# Substitutions in a minibinder against a soybean saposin B-type domain-containing protein

The edge of a β-sheet poses a mixed chemical problem: its backbone offers hydrogen bonds, its nonpolar side chains offer packing, and nearby charged groups need water or polar partners. The site studied here, on a saposin B-type domain-containing protein from Glycine max, combined all of these. Structures and outcomes alike were computed, not measured in a laboratory.

Target sequence: MSNEIKLIFHHNGKFIQNGNGALEYVDGEFCVWEEVETDLVNVWTPQELCKACRNYVKFVSVCYLVHGIGLQKLENDRDVLSMCQIGLADPKKRSACILIKC

Starting 69-residue binder: PPKSRFEVSDELIEILSEAGLKRFPYFPRNGKIVVEVKDDNGLLFVVEEDSPEEAIEEVRRVVRERRRQ

Predicted complex (target, then binder):
């Protein structure tokens, strides 16, 4: 049984609040990791995978995308589980967006 | 801007996943949009365009050409 997702990393940008008070991620770039096993994803995964995209030294904040709601902070194992469950819930996409600020 | 960053990444993923391509950094450089498409052996090709829409279409064109030969 496959429980793999795509991880889409948005980095080298910044978080701002828009006119509605919701968080947005502006500027920056992204890269994609395919076939990531959700059982192996943890709070350190964003740092480990983003090193291959660019050589970042430290991360200040990390968010993930919840479709229809917006950006939510990714701070603990419960957040990781939520991100992976949301990513697996759409069988067509099977992906999760992670956004970081250094 | 007409496309969100999530729409851009979704479109690129759709094109490149069908070709079996797993890592494709997308970033701005010198006022342009760059997409680097890589496999396990390294860099396959690079697209550099003025807009996300143009970058998506050029990636699509290159992938189609590579599928022919």
């Amino acid at each position: 049984m496959s429980n793999e997702i795509k991880l889409i990393f948005h980095h080298n940008g910044k978080f701002i609040q828009n006119g509605n008070g919701a968080l947005e991620y502006v500027d920056g770039e992204f890269c994609v990791w395919e076939e990531v096993e959700t059982d192996l994803v943890n709070v350190w995964t964003p740092q480990e995978l983003c090193k291959a995209c660019r050589n970042y030294v430290k991360f200040v904040s990390v968010c993930y995308l919840v479709h229809g709601i917006g950006l939510q902070k990714l701070e603990n194992d419960r957040d990781v589980l939520s991100m992976c469950q949301i990513g697996l819930a759409d069988p067509k996409k099977r992906s999760a967006c992670i956004l970081i600020k250094c | 801007p007409p496309k969100s960053r999530f729409e851009v990444s979704d479109e690129l993923i759709e094109i490149l996943s069908e070709a079996g391509l797993k890592r494709f950094p997308y970033f701005p450089r010198n006022g342009k949009i760059v997409v680097e498409v890589k496999d396990d052996n390294g860099l396959l090709f690079v697209v550099e365009e003025d807009s996300p829409e143009e970058a998506i279409e050029e990636v699509r064109r290159v992938v189609r050409e590579r599928r022919r030969q």

In the starting model, the binder's first helix lay across target Ile8, His10 and Phe30, while its first strand ran alongside target residues 29 to 33. Each variant was made from, and compared with, the best design so far, called the parent.

## Ser9Val/Pro25Ser/Pro28Arg

This variant was predicted to bind about as well as the parent. Binder Val9 packed on target Phe30 as serine had, Ser25 lost proline's contact with target Cys31, and Arg28 only grazed target Asp27. The binder shifted, gaining backbone hydrogen bonds but losing some helix packing, changes that may have cancelled. The parent was retained.

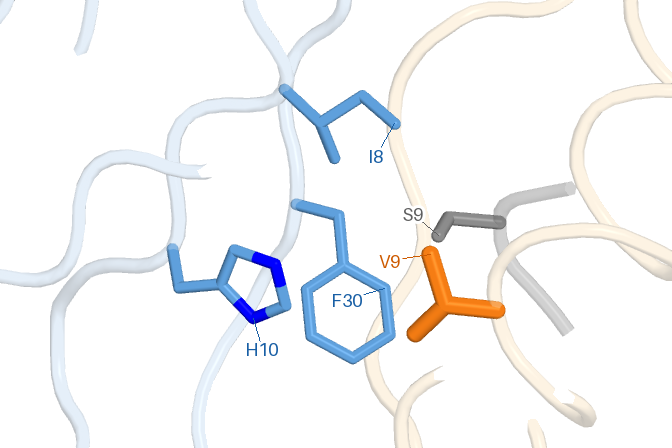
Ser9Val near target Ile8, His10 and Phe30, with the old side chain gray, the new one orange and target residues blue. Each close-up shows one of several predicted models, with close polar atoms joined by dashes; the text follows the consensus of the predictions, so the two can differ.

## Phe24Tyr

The Phe24Tyr complex was predicted to be weaker than the parent's. Binder Phe24 had packed on target Val32, but the variant could not be placed reliably, leaving the hydroxyl's effect unexplained. It was dropped.

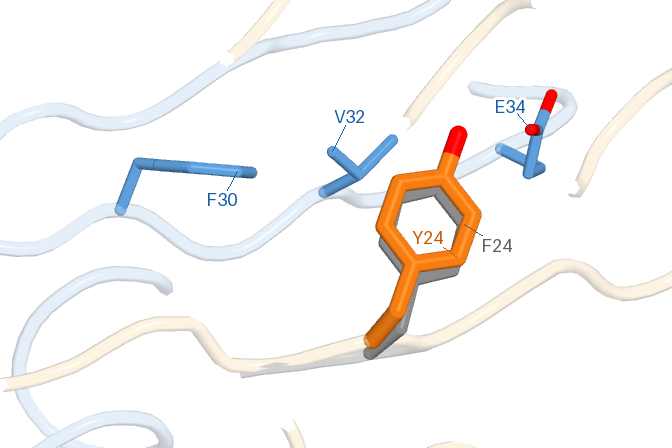
Phe24Tyr with target Phe30, Val32 and Glu34.

## Arg5Gln/Ser9Val/Pro28Arg

These substitutions helped predicted binding and were carried forward. Binder Gln5 kept arginine's hydrogen bond to target His10 and bonded to the backbone of target Gly28 and Glu29 instead of Asp27. An amide both donates and accepts hydrogen bonds, which may suit this turn. Binder Val9 added packing on target Ile8, and Arg28 bonded to the turn's backbone, which proline had hardly reached. No substitution could be credited alone.

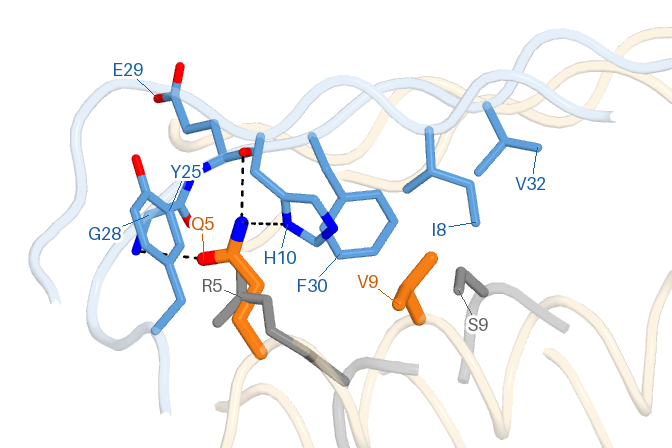
Arg5Gln and Ser9Val with target Ile8, His10, Gly28, Glu29 and Phe30.

## Phe6Val/Leu12Ile

Modelling suggested poorer binding, and the parent stayed. Binder Phe6 had packed on target His10, Tyr25, Leu65 and Leu99, a patch that the shorter valine scarcely reached. Binder Ile12 kept leucine's contact with target Phe30, making the missing ring the likelier cause.

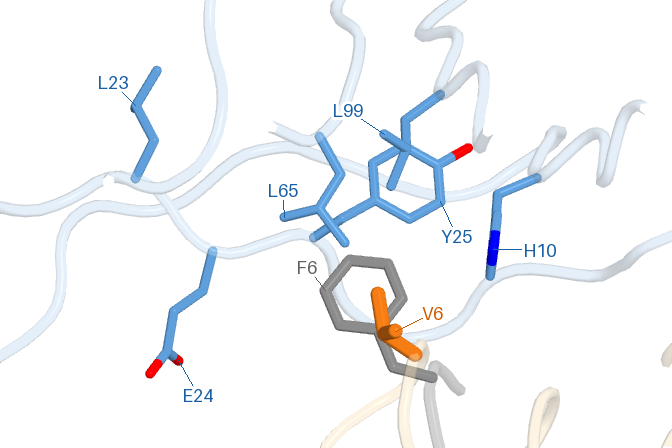
Phe6Val with target His10, Tyr25, Leu65 and Leu99.

## Arg23Gln/Phe27Ile

This variant was predicted to bind far worse and was discarded. Binder Arg23 had lain against target Trp33, and Phe27 against target Glu29. With no dependable model of the new complex, the loss could not be assigned to either position.

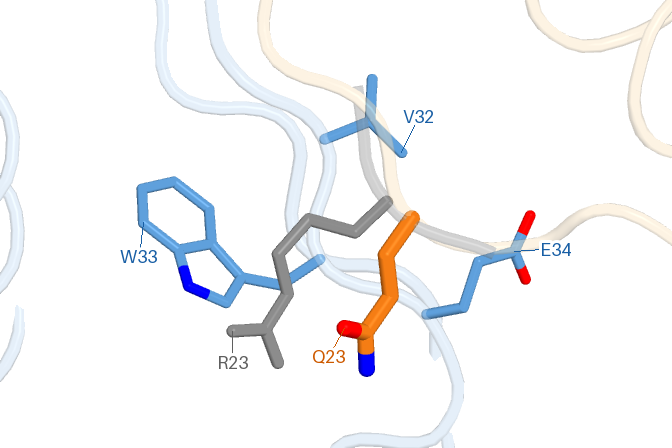
Arg23Gln, laid onto the parent's pose, with target Val32, Trp33 and Glu34.

## Phe24Tyr/Phe27Ile

The complex was computed to be much weaker, so the parent stood. Binder Phe24 had packed on target Phe30 and Val32 and paired with the latter's backbone, while Phe27 rested on target Glu29. The variant's placement was too uncertain to show what became of these contacts.

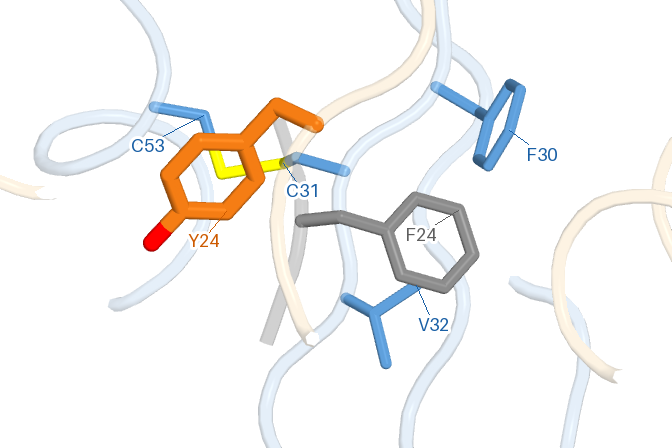
Phe24Tyr with target Phe30, Cys31 and Val32.

## Pro25Ser/Phe27Ile

This pair greatly helped predicted binding and became the parent. Binder Ser25 kept proline's contact with target Cys31. Ile27 largely withdrew from target Glu29, on which binder Arg28 now packed. These small changes did not explain so large a gain. Removing proline restores a backbone NH, and isoleucine favors β-structure, so a more regular strand was one possibility. Both substitutions had appeared in variants that did not improve, so context evidently mattered.

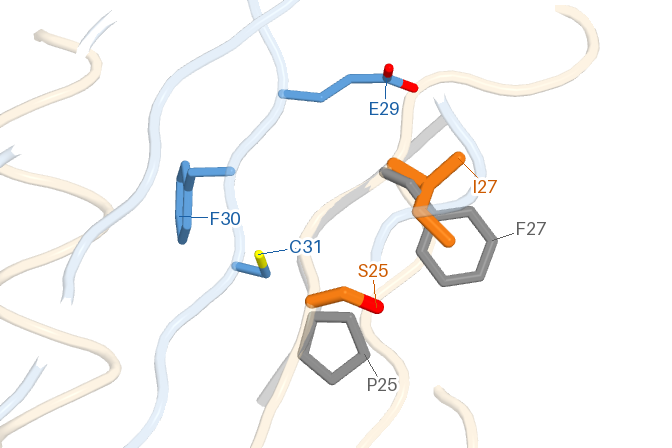
Pro25Ser and Phe27Ile with target Glu29, Phe30 and Cys31.

## Phe6Glu/Ser17Tyr

The calculation suggested far poorer binding, with no trustworthy pose, and the pair was dropped. Binder Phe6 had covered target His10, Glu24, Tyr25 and Leu99, whereas Ser17 only brushed target Glu34. A carboxylate on that largely nonpolar patch was plausibly costly, though the tyrosine may have contributed.

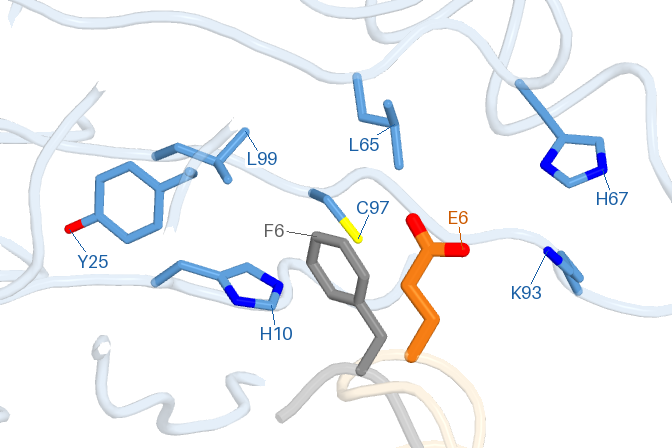
Phe6Glu with target His10, Tyr25, Leu65 and Leu99.

## Tyr26His

The Tyr26His variant was predicted to bind worse and was not kept. Like tyrosine, binder His26 packed on target Phe30 and paired with its backbone. The contacts gave no explanation, although a smaller, more polar ring may cover phenylalanine less effectively.

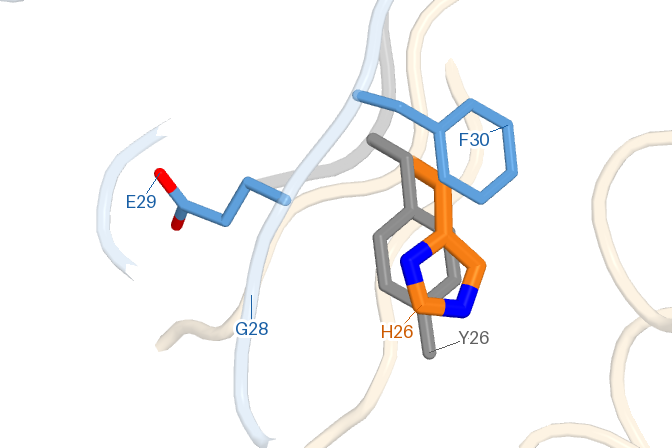
Tyr26His with target Gly28, Glu29 and Phe30.

## Lys22Tyr

This complex was predicted to be far weaker, leaving the parent in place. Binder Lys22 had formed a salt bridge with target Glu35 and a backbone bond with target Glu34. Tyrosine lost the bridge and paired with target Val32 instead; the binder shifted, and its Gln5 left target His10. The lysine probably helped hold the strands in register.

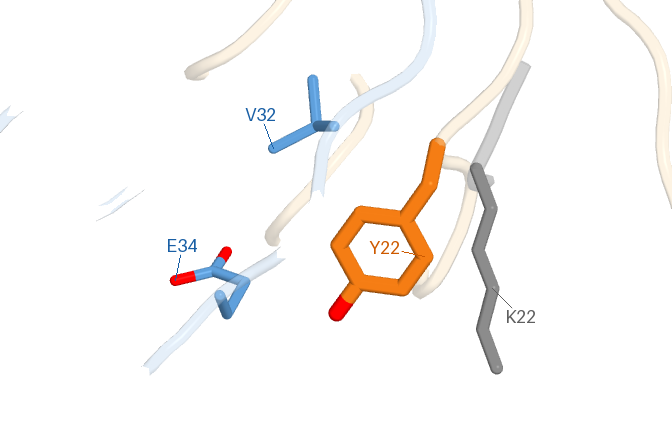
Lys22Tyr, with the parent laid onto the new pose, near target Val32 and Glu34.

## Phe6Met

Phe6Met badly hurt predicted binding and was discarded. The binder's ring had packed on target His10, Glu24, Tyr25 and Leu99, and methionine gave no reliable pose. Since methionine is also nonpolar, the patch seemed to need a flat, rigid side chain as well.

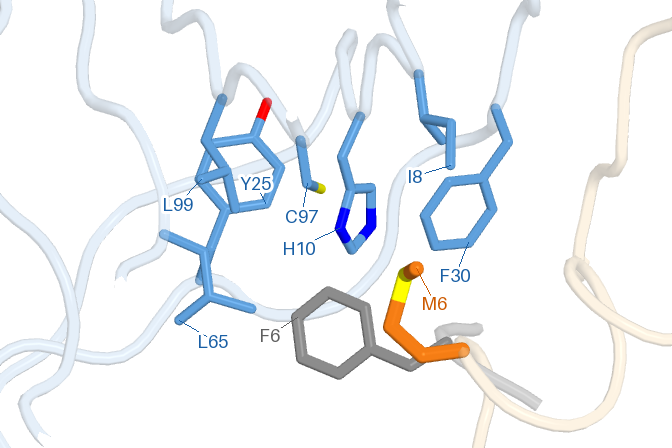
Phe6Met with target His10, Tyr25, Leu65 and Leu99.

## Gln5Arg/Ile13Trp/Ser25Met

Modelling suggested much poorer binding, and the parent remained. Binder Gln5 had bonded to target His10 and the turn, Ile13 had packed on target Lys6, Ile8 and Val32, and Ser25 on target Cys31. All the replacements were larger, so crowding was conceivable, but the uncertain model could not locate it.

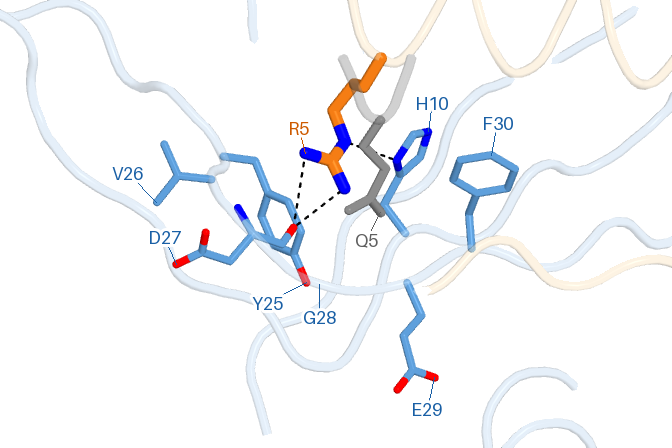
Gln5Arg with target His10, Tyr25, Gly28 and Glu29.

## Gln5Asn/Lys22Arg

This variant was predicted to bind worse and was set aside. The shorter binder Asn5 lost target His10 and bonded around target Glu24 and Tyr25. Binder Arg22 kept the positive charge but lost the bridge to target Glu35, pairing with target Val32 as the binder shifted. Either conservative substitution could have disturbed the register.

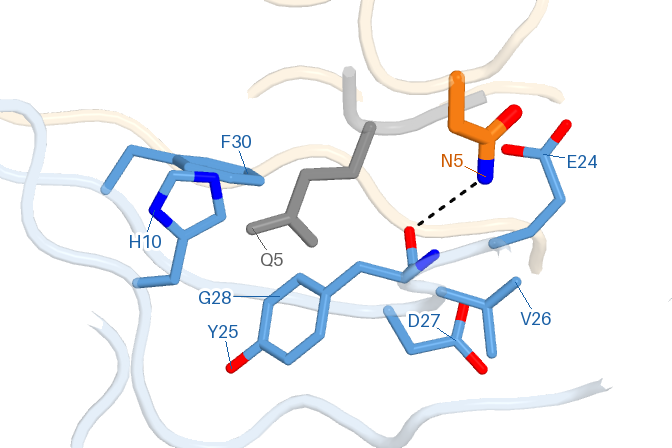
Gln5Asn with target His10, Glu24, Tyr25 and Gly28.

## Val9Ser

The Val9Ser complex was computed to be about as tight as the parent's. Binder Ser9 still touched target Phe30, although Leu12 lost that contact and Ser25 left target Cys31. Valine thus appeared dispensable here, but stayed with the parent.

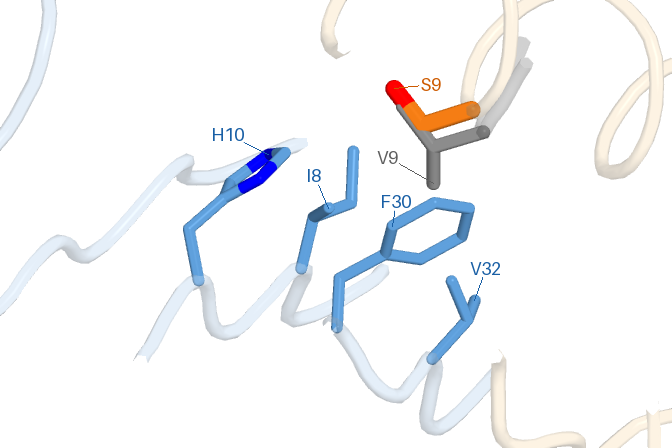
Val9Ser with target Ile8, His10 and Phe30.

## Phe24Tyr

Phe24Tyr helped predicted binding and was carried forward. Binder Tyr24 kept the packing and backbone bond with target Val32, gave up target Phe30, and hydrogen-bonded to target Glu34, a natural partner for a hydroxyl. Binder Arg23 also gained a bond to that glutamate's backbone. The same substitution had fared worse in earlier parents; perhaps the strand containing Ser25 and Ile27 positioned it better.

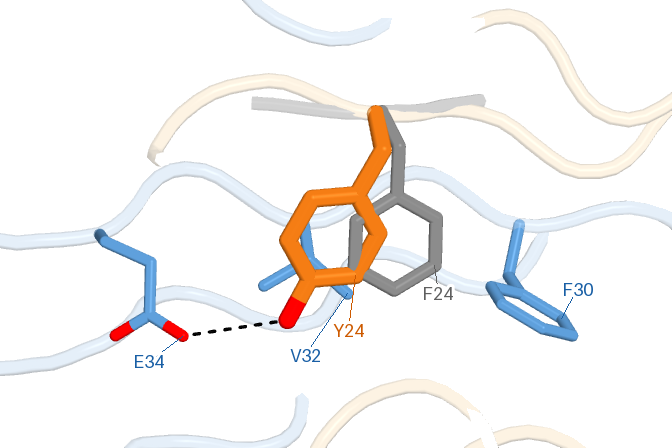
Phe24Tyr with target Phe30, Val32 and Glu34.

## Arg23Leu

The calculation suggested far poorer binding, so arginine stayed. Binder Arg23 had packed on target Trp33 and bonded to the backbone of target Glu34. Leucine lost both contacts and lay on target Phe30 and Val32 instead. It lacked the reach and polar tip that probably let arginine serve both partners.

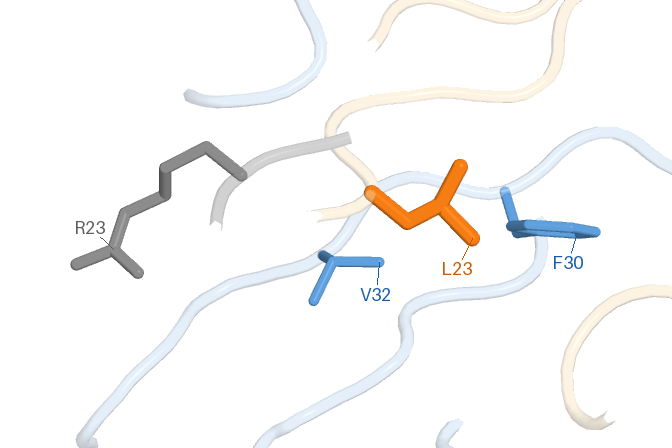
Arg23Leu, with the parent laid onto the new pose, near target Phe30 and Val32.

## Arg28Asp

This variant was predicted to bind about as well, and the parent was kept. Binder Asp28 lost arginine's packing on target Asp27 and Glu29 and its bond to target Gly28, but retained its own backbone's bond to target Glu29. Tolerance of a charge reversal beside acidic residues suggested that the side chain contributed little.

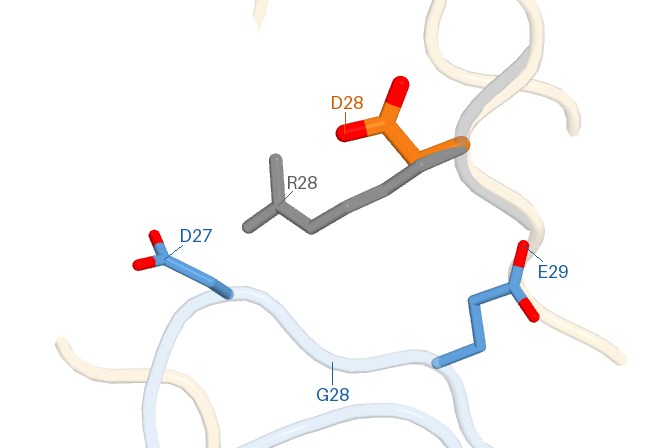
Arg28Asp with target Asp27, Gly28 and Glu29.

## Ser17Ile/Leu21Phe/Arg23Trp

The complex was predicted to be weaker than the parent's and was dropped. Binder Ile17 lost serine's hydrogen bond to target Glu34, and Phe21, like leucine, hardly met that residue. Binder Trp23 still packed on target Trp33 but lost the bond to the backbone of target Glu34. Removing this glutamate's polar partners was a plausible cause.

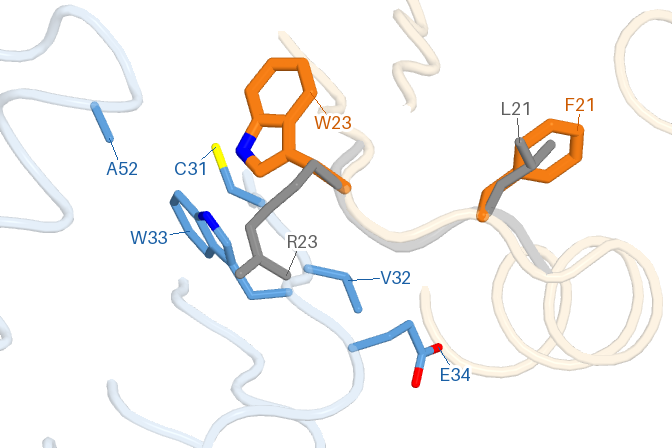
Arg23Trp and Leu21Phe with target Val32, Trp33 and Glu34.

## The final design and the target's preferences

The best design carried Arg5Gln/Ser9Val/Phe24Tyr/Pro25Ser/Phe27Ile/Pro28Arg. It was predicted to bind far better than the start, with a confidently modelled interface.

Final sequence: PPKSQFEVVDELIEILSEAGLKRYSYIRRNGKIVVEVKDDNGLLFVVEEDSPEEAIEEVRRVVRERRRQ

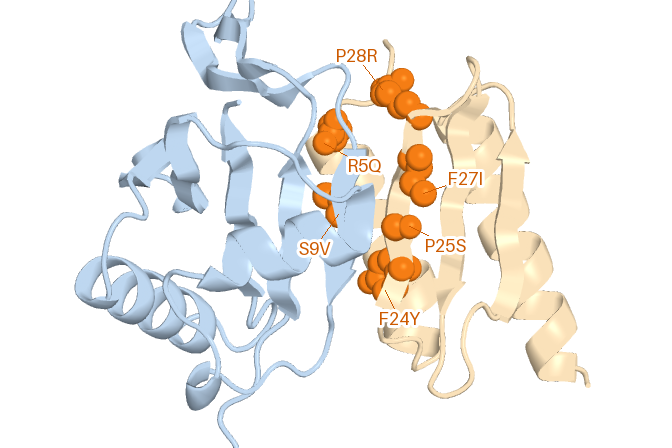
The final complex, with the target pale blue, the binder pale orange and side chains that differ from the start as orange spheres.

On the binder's helix, the predictions favored the aromatic Phe6 on the patch around target His10 and Leu99, and Gln5 spanning target His10 and the turn, although glutamine was never isolated. Binder Val8, Leu12 and Ile13 supplied nonpolar cover for target Phe30, Ile8 and Val32.

Along the strand, they favored backbone pairing with target Phe30, Val32 and Glu34. Binder Lys22 provided a charge for target Glu35, Arg23 a long, polar-tipped side chain across target Trp33, and Tyr26 a large ring on target Phe30. Binder Ser25 and Ile27 were favored as a pair, and Tyr24, with its hydroxyl for target Glu34, only once both were present. Binder positions 9 and 28 tolerated the changes tried.

The predictions argued against nonaromatic replacements at binder position 6, histidine at 26, and hydrophobic substitutions that removed the polar partners of target Glu34 and Glu35.